# Editing a minibinder against a MerR-type helix-turn-helix protein

A tyrosine stood out from a helix of the target, an HTH merR-type domain-containing protein from Actinomycetota. It offered an 88-residue minibinder both a ring to pack against and a hydroxyl for hydrogen bonding.

Target sequence: MAASRQVDLLEPIDLAEHLGKVELYLGQVCQIAGISKMQLDYWTNKAQIPTKGRKQRIYDIDALETVMLIKQAKDKGLNLGAAIDAARRFREQGPTAPRPEESV

Starting binder: SLSEEERAKMVKELGEKFKKLKKKLESMSEEERIKKVKEAVKGDPEIDPDDVFDLVKAVFSGVNPAELSDGKLEKFMRIINLIEKANQ

A model of the two together, with the target as the first chain:
Amino acid sequence: MAASRQVDLLEPIDLAEHLGKVELYLGQVCQIAGISKMQLDYWTNKAQIPTKGRKQRIYDIDALETVMLIKQAKDKGLNLGAAIDAARRFREQGPTAPRPEESV
Amino acid sequence: SLSEEERAKMVKELGEKFKKLKKKLESMSEEERIKKVKEAVKGDPEIDPDDVFDLVKAVFSGVNPAELSDGKLEKFMRIINLIEKANQ
């Protein structure tokens, strides 16, 4: 069977490039991270995660990443305080992490 | 950490306690469940509100205790024992 020529017009979309525009309400973040609304509210306050909105919290992609990093750390056995610290340090060390040749 | 035999015993016991706790709290809202459990454990400094959120979610989402880490098993057992003590 011959491949469709219309499919040949398409290219993969780099979704990571566009996800920075996404804004999510608290319930959507809960669904993504697999935690309850009360727990997400508690984490948001305790970790001082920046959000927008007056009646409903709005999470941008950076806030979502922080929540998901906290969840990852908790799944690996850290308590909440340690998980928050780990998430902050991970995000601060992003692309600027020390290179191996500089460590030697 | 728990031996395999100790873990198996705790998983079975926790499963039965999950069922009892679910029946006791099922008529309450999530907020009421959280408040009730928080009150029962508020004298224990090793229990964070986050541990209470984890327990209530596990009970009402039907989490199988066999899937929990040893630390979670022990923490949840500790919380439930405090709830049972508070109800005596």

All structures and outcomes here came from computation, with no affinity ever measured.

The tyrosine, target Y42, was surrounded by binder D48, P49, D50 and F53. On one side, target M38 lay against binder E30, E31, I34 and F53. On the other, binder D50 and D54 faced the polar groups of target Q39, W43 and K74. Each candidate was compared with the parent sequence, meaning the best design up to that point.

## Candidate 1: P49L and F53I

The P49L/F53I variant was predicted to bind less tightly than the parent sequence. In binder helix 3, L49 kept proline's contact with target Y42, but I53 reached only M38 and Q39, whereas phenylalanine had also met Y42. Gains elsewhere, including a salt bridge from binder D51 to target K74, did not compensate. Lost aromatic packing was a plausible cause, although the edits were not separated.

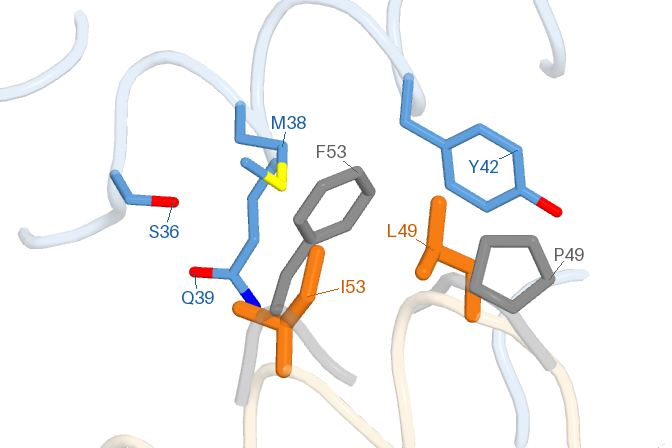
F53I and P49L near target M38, Q39 and Y42, with old side chains gray, new ones orange and target residues blue. Only one of the repeated predictions is pictured each time, with dashes for its possible hydrogen bonds; some don't hold up in repeat predictions, and the text doesn't count them.

## Candidate 2: D48L and D50V

D48L with D50V greatly impaired predicted binding. Binder loop residue D48 had hydrogen-bonded to target Y42, while D50 in helix 3 had hydrogen-bonded to target Q39 and W43 and paired with K74. Hydrocarbon side chains could supply none of these bonds, which may explain why the binder had no reliable placement.

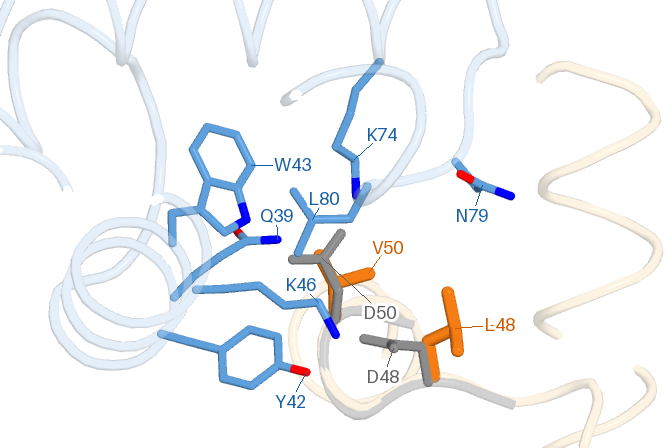
D50V and D48L laid onto the parent's pose, near target Q39, Y42, W43 and K74.

## Candidate 3: D48W

Bearing D48W, the binder was expected to bind less strongly. A bulky indole replaced the loop carboxylate that had bonded to target Y42. It may have been hard to accommodate, but the modelled complex was too uncertain to show this.

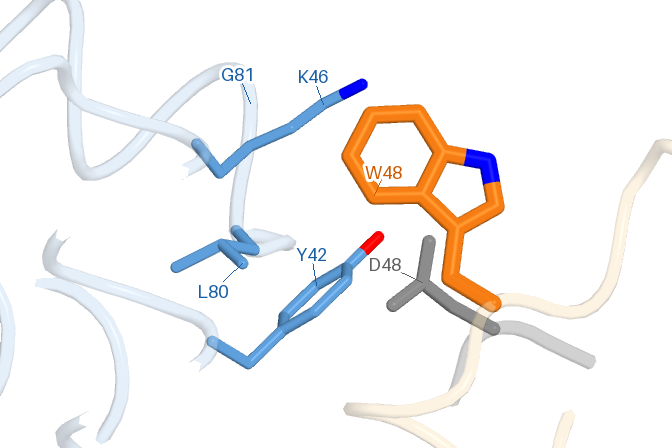
D48W beside target Y42, K46 and L80.

## Candidate 4: I34W

The I34W variant was predicted to hold the target less tightly than the parent sequence. I34, in binder helix 2, had rested against target M38. No dependable arrangement emerged with tryptophan, which was perhaps too large for the space beside the methionine.

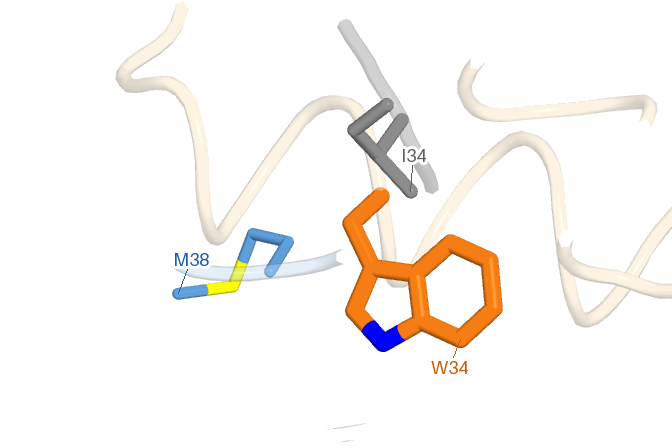
I34W beside target M38.

## Candidate 5: D48Y and P49V

Together, D48Y and P49V severely weakened computed binding. Both original residues had contacted target Y42 where the binder's loop entered helix 3, and the variant could not be placed with confidence. Proline often suits the start of a helix, so a backbone effect was possible.

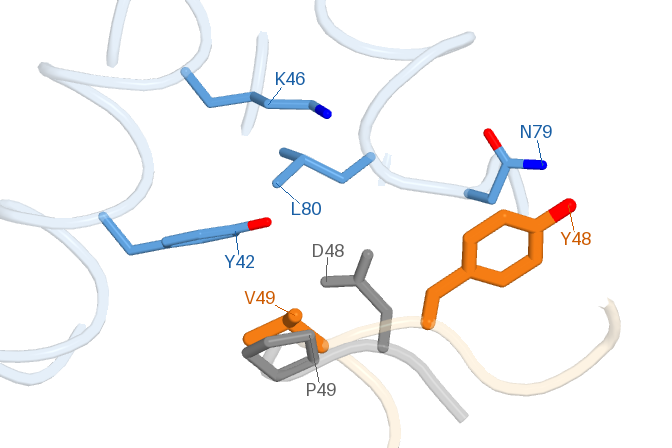
P49V and D48Y near target Y42, K46 and L80.

## Candidate 6: F53L and K72F

Bearing F53L and K72F, the binder was expected to bind far less strongly. F53 had spanned target M38, Q39 and Y42, while K72 in binder helix 4 had sat near the like charge of target K74. Any relief of repulsion was apparently outweighed, whether by the lost ring at 53 or the new one at 72. The new contacts remained unresolved.

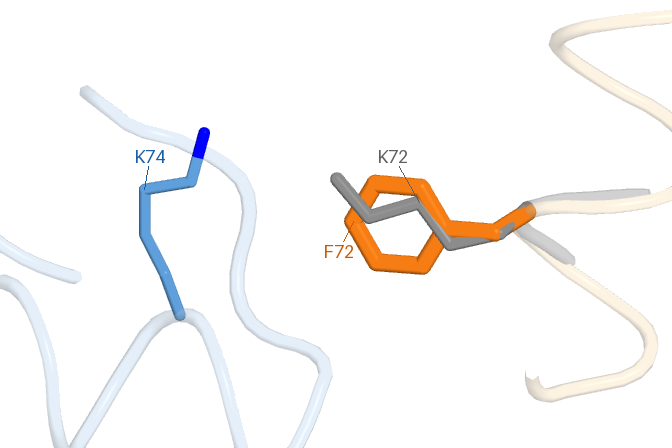
K72F laid onto the parent's pose, near target K74.

## Candidate 7: D48Y

The D48Y variant was predicted to bind about as well as the parent sequence, and was not kept. Y48 made no lasting target contact, so the hydrogen bond to target Y42 disappeared, as did that from binder K57 to the target G34 backbone. Neither seemed essential. This also pointed to P49V, alone or in combination, as the problem in candidate 5.

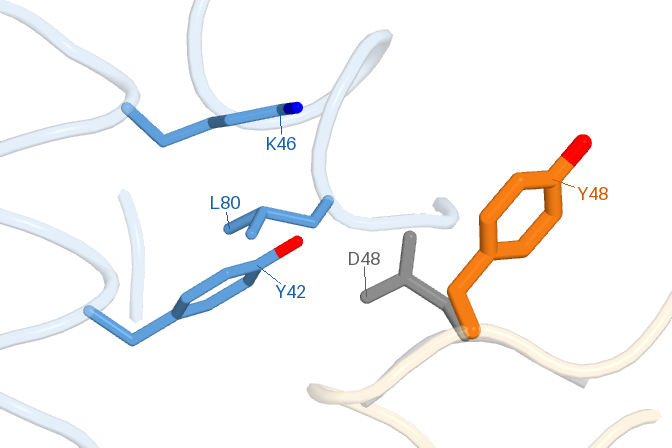
D48Y beside target Y42, K46 and L80.

## Candidate 8: F53I and D54A

F53I with D54A sharply reduced predicted binding, leaving no trustworthy model of the complex. D54, in binder helix 3, had formed a hydrogen bond with target Q39 and a salt bridge with K74. Alanine could form neither, and that loss probably compounded removal of the neighbouring ring.

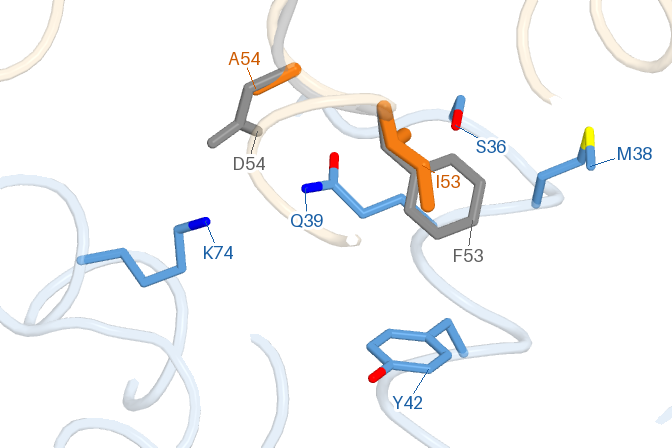
F53I and D54A laid onto the parent's pose, near target M38, Q39, Y42 and K74.

## Candidate 9: K57H

Bearing K57H, the binder was predicted to bind more strongly. In helix 3, histidine preserved lysine's hydrogen bond to the target G34 backbone and added packing against target I35. A compact ring able to do both may have suited this spot better than a flexible chain. K57H entered the parent sequence.

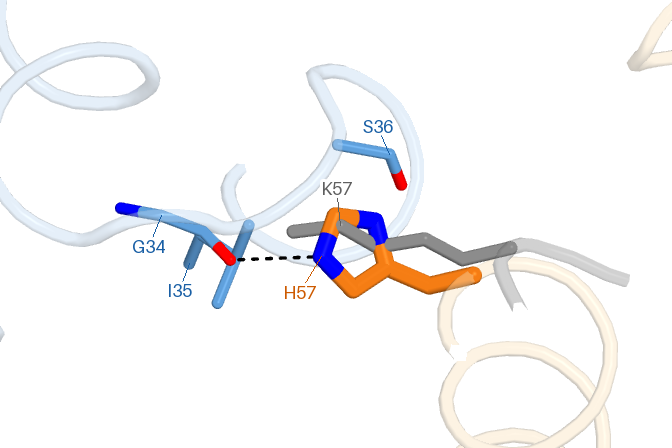
K57H beside target G34, I35 and S36.

## Candidate 10: S69L and E74I

The S69L/E74I variant was expected to bind more tightly than the parent sequence. Binder loop residue S69 had only grazed target D75 and G77, whereas leucine lay against target K76, whose side chain offers a hydrocarbon stretch. Binder position 74, in helix 4, had no consistent target contact before or after. The contacts suggested a role for leucine without isolating it, and both edits were carried forward.

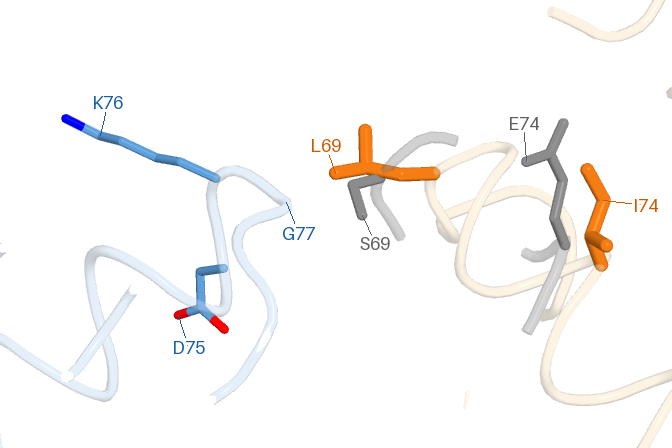
S69L and E74I, with target D75, K76 and G77.

## Candidate 11: K20E and E30Y

K20E with E30Y improved predicted binding. In the current parent, E30 of binder helix 2 hydrogen-bonded to target S36. Tyrosine retained that bond and added packing against S36 and M38, while a salt bridge appeared between binder D48 and target K46. Position 20, in binder helix 1, stayed out of steady contact. The added packing was a plausible benefit, though the charge reversal could also have contributed. Both edits joined the parent sequence.

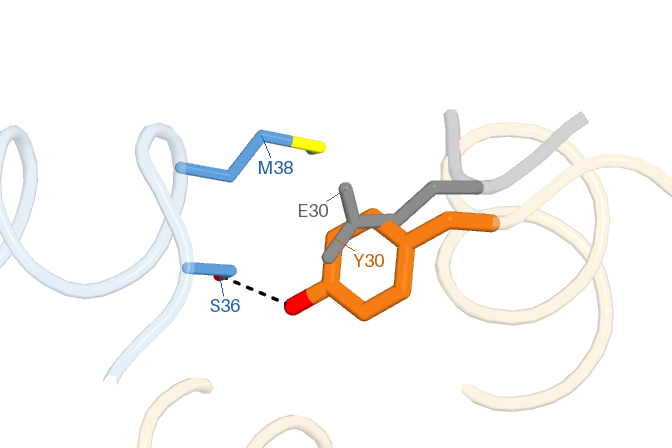
E30Y beside target S36 and M38.

## Candidate 12: D50P and H57N

Bearing D50P and H57N, the binder was expected to bind much less strongly, and its position became uncertain. Proline removed the carboxylate that had linked target Q39, W43 and K74, and may have disturbed helix 3. Binder H57 only brushed target G34 in this parent, making position 50 the likelier source of the loss.

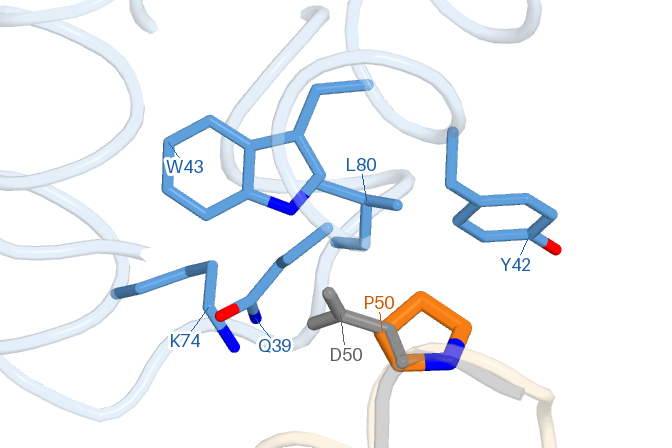
D50P laid onto the parent's pose, near target Q39, Y42, W43 and K74.

## Candidate 13: D50F and H57S

The D50F/H57S variant was predicted to bind far less tightly than the parent sequence. Phenylalanine could in principle have replaced D50's packing against target Y42 and L80, but not its polar bonds. No reliable complex emerged. This again suggested a need for aspartate, although serine had also replaced the lightly engaged H57.

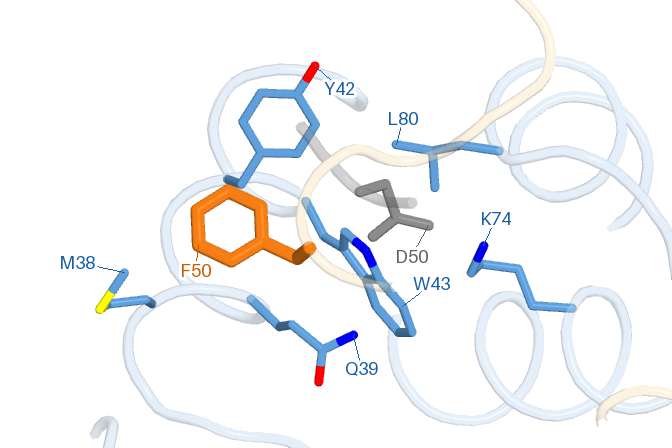
D50F among target Q39, Y42, W43, K74 and L80.

## Candidate 14: Y30L and E31Y

Y30L with E31Y greatly impaired computed binding. In binder helix 2, L30 scarcely reached target S36, giving up tyrosine's hydrogen bond and its packing against M38. Y31 contacted target M38 as glutamate had, and the salt bridge from binder D48 to target K46 vanished. A tyrosine one position along apparently could not stand in for Y30.

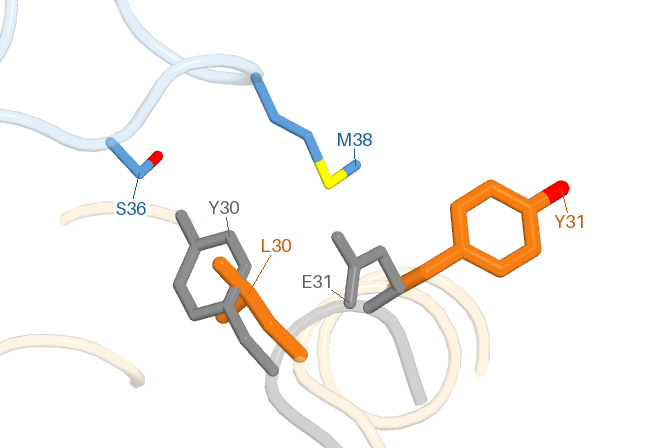
Y30L and E31Y beside target S36 and M38.

## Candidate 15: I34L and K72Y

Bearing I34L and K72Y, the binder was predicted to bind much more weakly. Leucine shifted the branching of a side chain that had met target M38, and tyrosine removed the positive charge near target K74. With no dependable placement, the contacts could not show which change mattered.

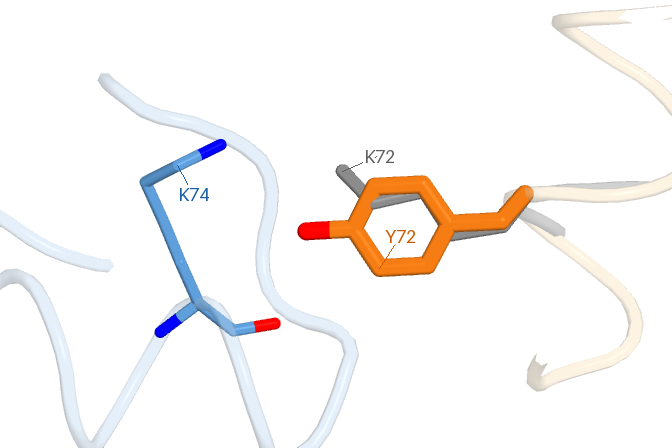
K72Y laid onto the parent's pose, near target K74.

## Candidate 16: E31L and F53Y

The E31L/F53Y variant was expected to bind far less tightly than the parent sequence. Both original binder residues had lain against target M38, with F53 also covering Q39 and Y42. The edits removed a charge from helix 2 and added a hydroxyl to the central ring. Either might have upset the fit, but the new geometry was unresolved.

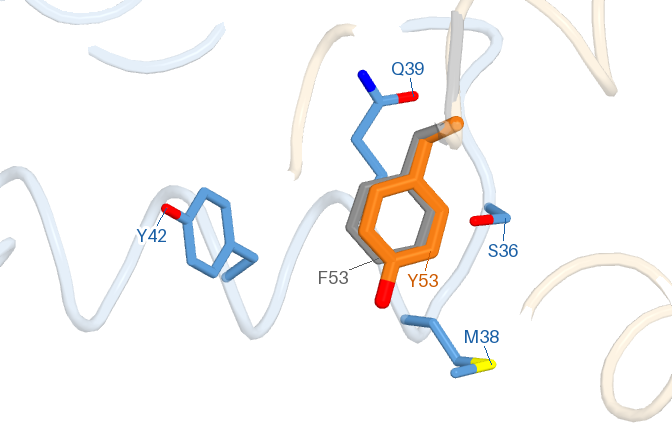
F53Y laid onto the parent's pose, near target M38, Q39 and Y42.

## Candidate 17: F53I

F53I alone severely impaired predicted binding and left the binder without a convincing placement. This isolated the value of F53 in the current parent. A shorter, branched side chain probably could not span target M38, Q39 and Y42 as the flat ring had, consistent with the contact lost in candidate 1.

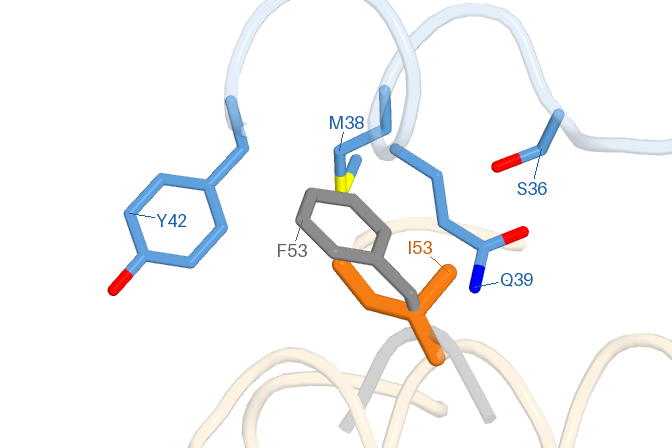
F53I beside target M38, Q39 and Y42.

## Candidate 18: F53Y and L69V

Bearing F53Y and L69V, the binder was expected to bind less strongly. Y53 kept the contacts with target M38, Q39 and Y42. In the binder loop, L69 had only skimmed target D75, K76 and G77 in this parent, and valine no longer reached K76. These small differences did not clearly explain the loss, though burying a hydroxyl may have carried a cost.

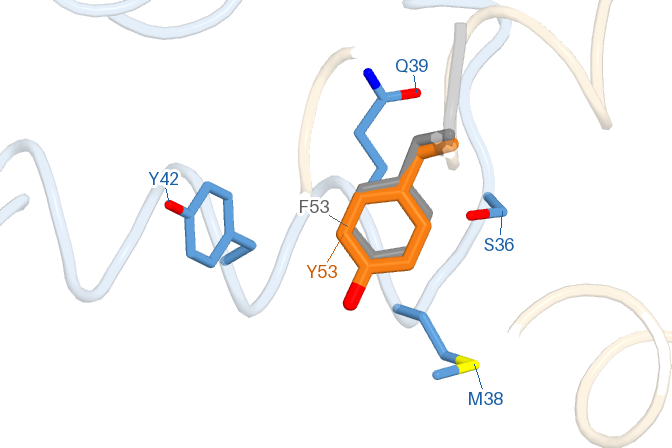
F53Y beside target M38, Q39 and Y42.

## Candidate 19: E31S and I34L

The E31S/I34L variant was predicted to bind much less tightly than the parent sequence. In binder helix 2, the short serine kept little of glutamate's contact with target M38, while L34 still packed there. Poorer coverage of the methionine was one explanation, but I34L had also appeared in candidate 15 and could have shared responsibility.

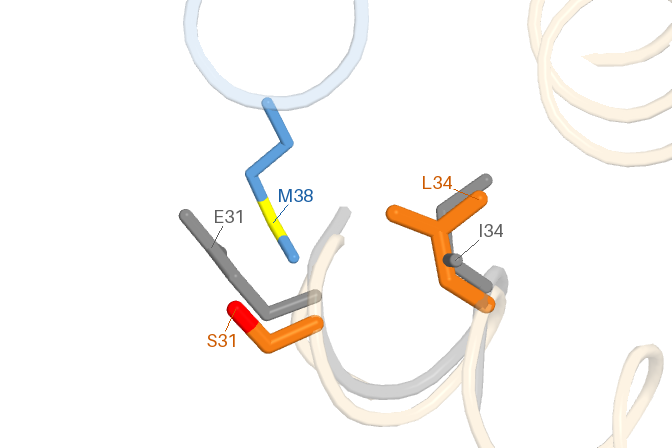
I34L and E31S beside target M38.

## The final design and what the target favored

The best design was candidate 11, carrying K20E, E30Y, K57H, S69L and E74I. Its predicted binding was far better than the starting binder's, and its interface was modelled with confidence.

Final binder: SLSEEERAKMVKELGEKFKELKKKLESMSYEERIKKVKEAVKGDPEIDPDDVFDLVHAVFSGVNPAELLDGKLIKFMRIINLIEKANQ

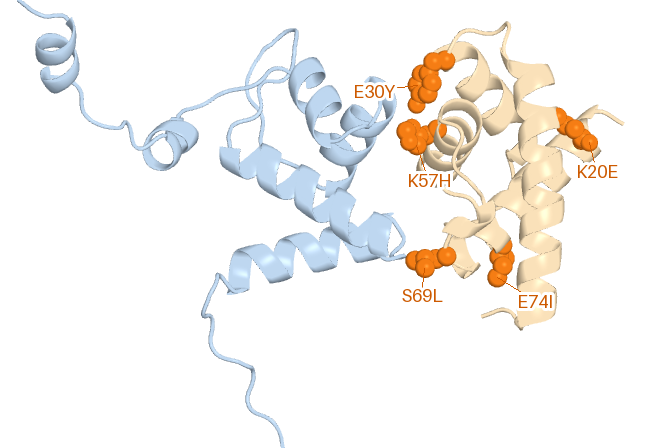
The final complex, with the target pale blue, the binder pale orange and side chains that differ from the start as orange spheres.

The predictions favored an interface centred on binder helix 3: phenylalanine at 53 across target M38, Q39 and Y42, proline at 49 against Y42, and aspartates at 50 and 54 facing target Q39 and K74, with D50 also bonding to W43. Among these, only F53 was tested alone.

In binder helix 2, they favored tyrosine at 30 for both hydrogen bonding and packing, with E31 and I34 against target M38. Histidine at 57 and leucine at 69 suited the binder's edge, though their contacts faded in the final model. Binder D48 engaged target Y42 and K46, yet had tolerated tyrosine in the starting design.

The predictions argued against isoleucine at binder position 53 and tryptophan at 34 or 48. Paired edits also gave reason to avoid removing the carboxylate at 50 or 54, or replacing K72 with an aromatic residue despite the nearby like charge. Overall, they favored extra packing at the rim while the central ring and its acidic neighbours stayed intact.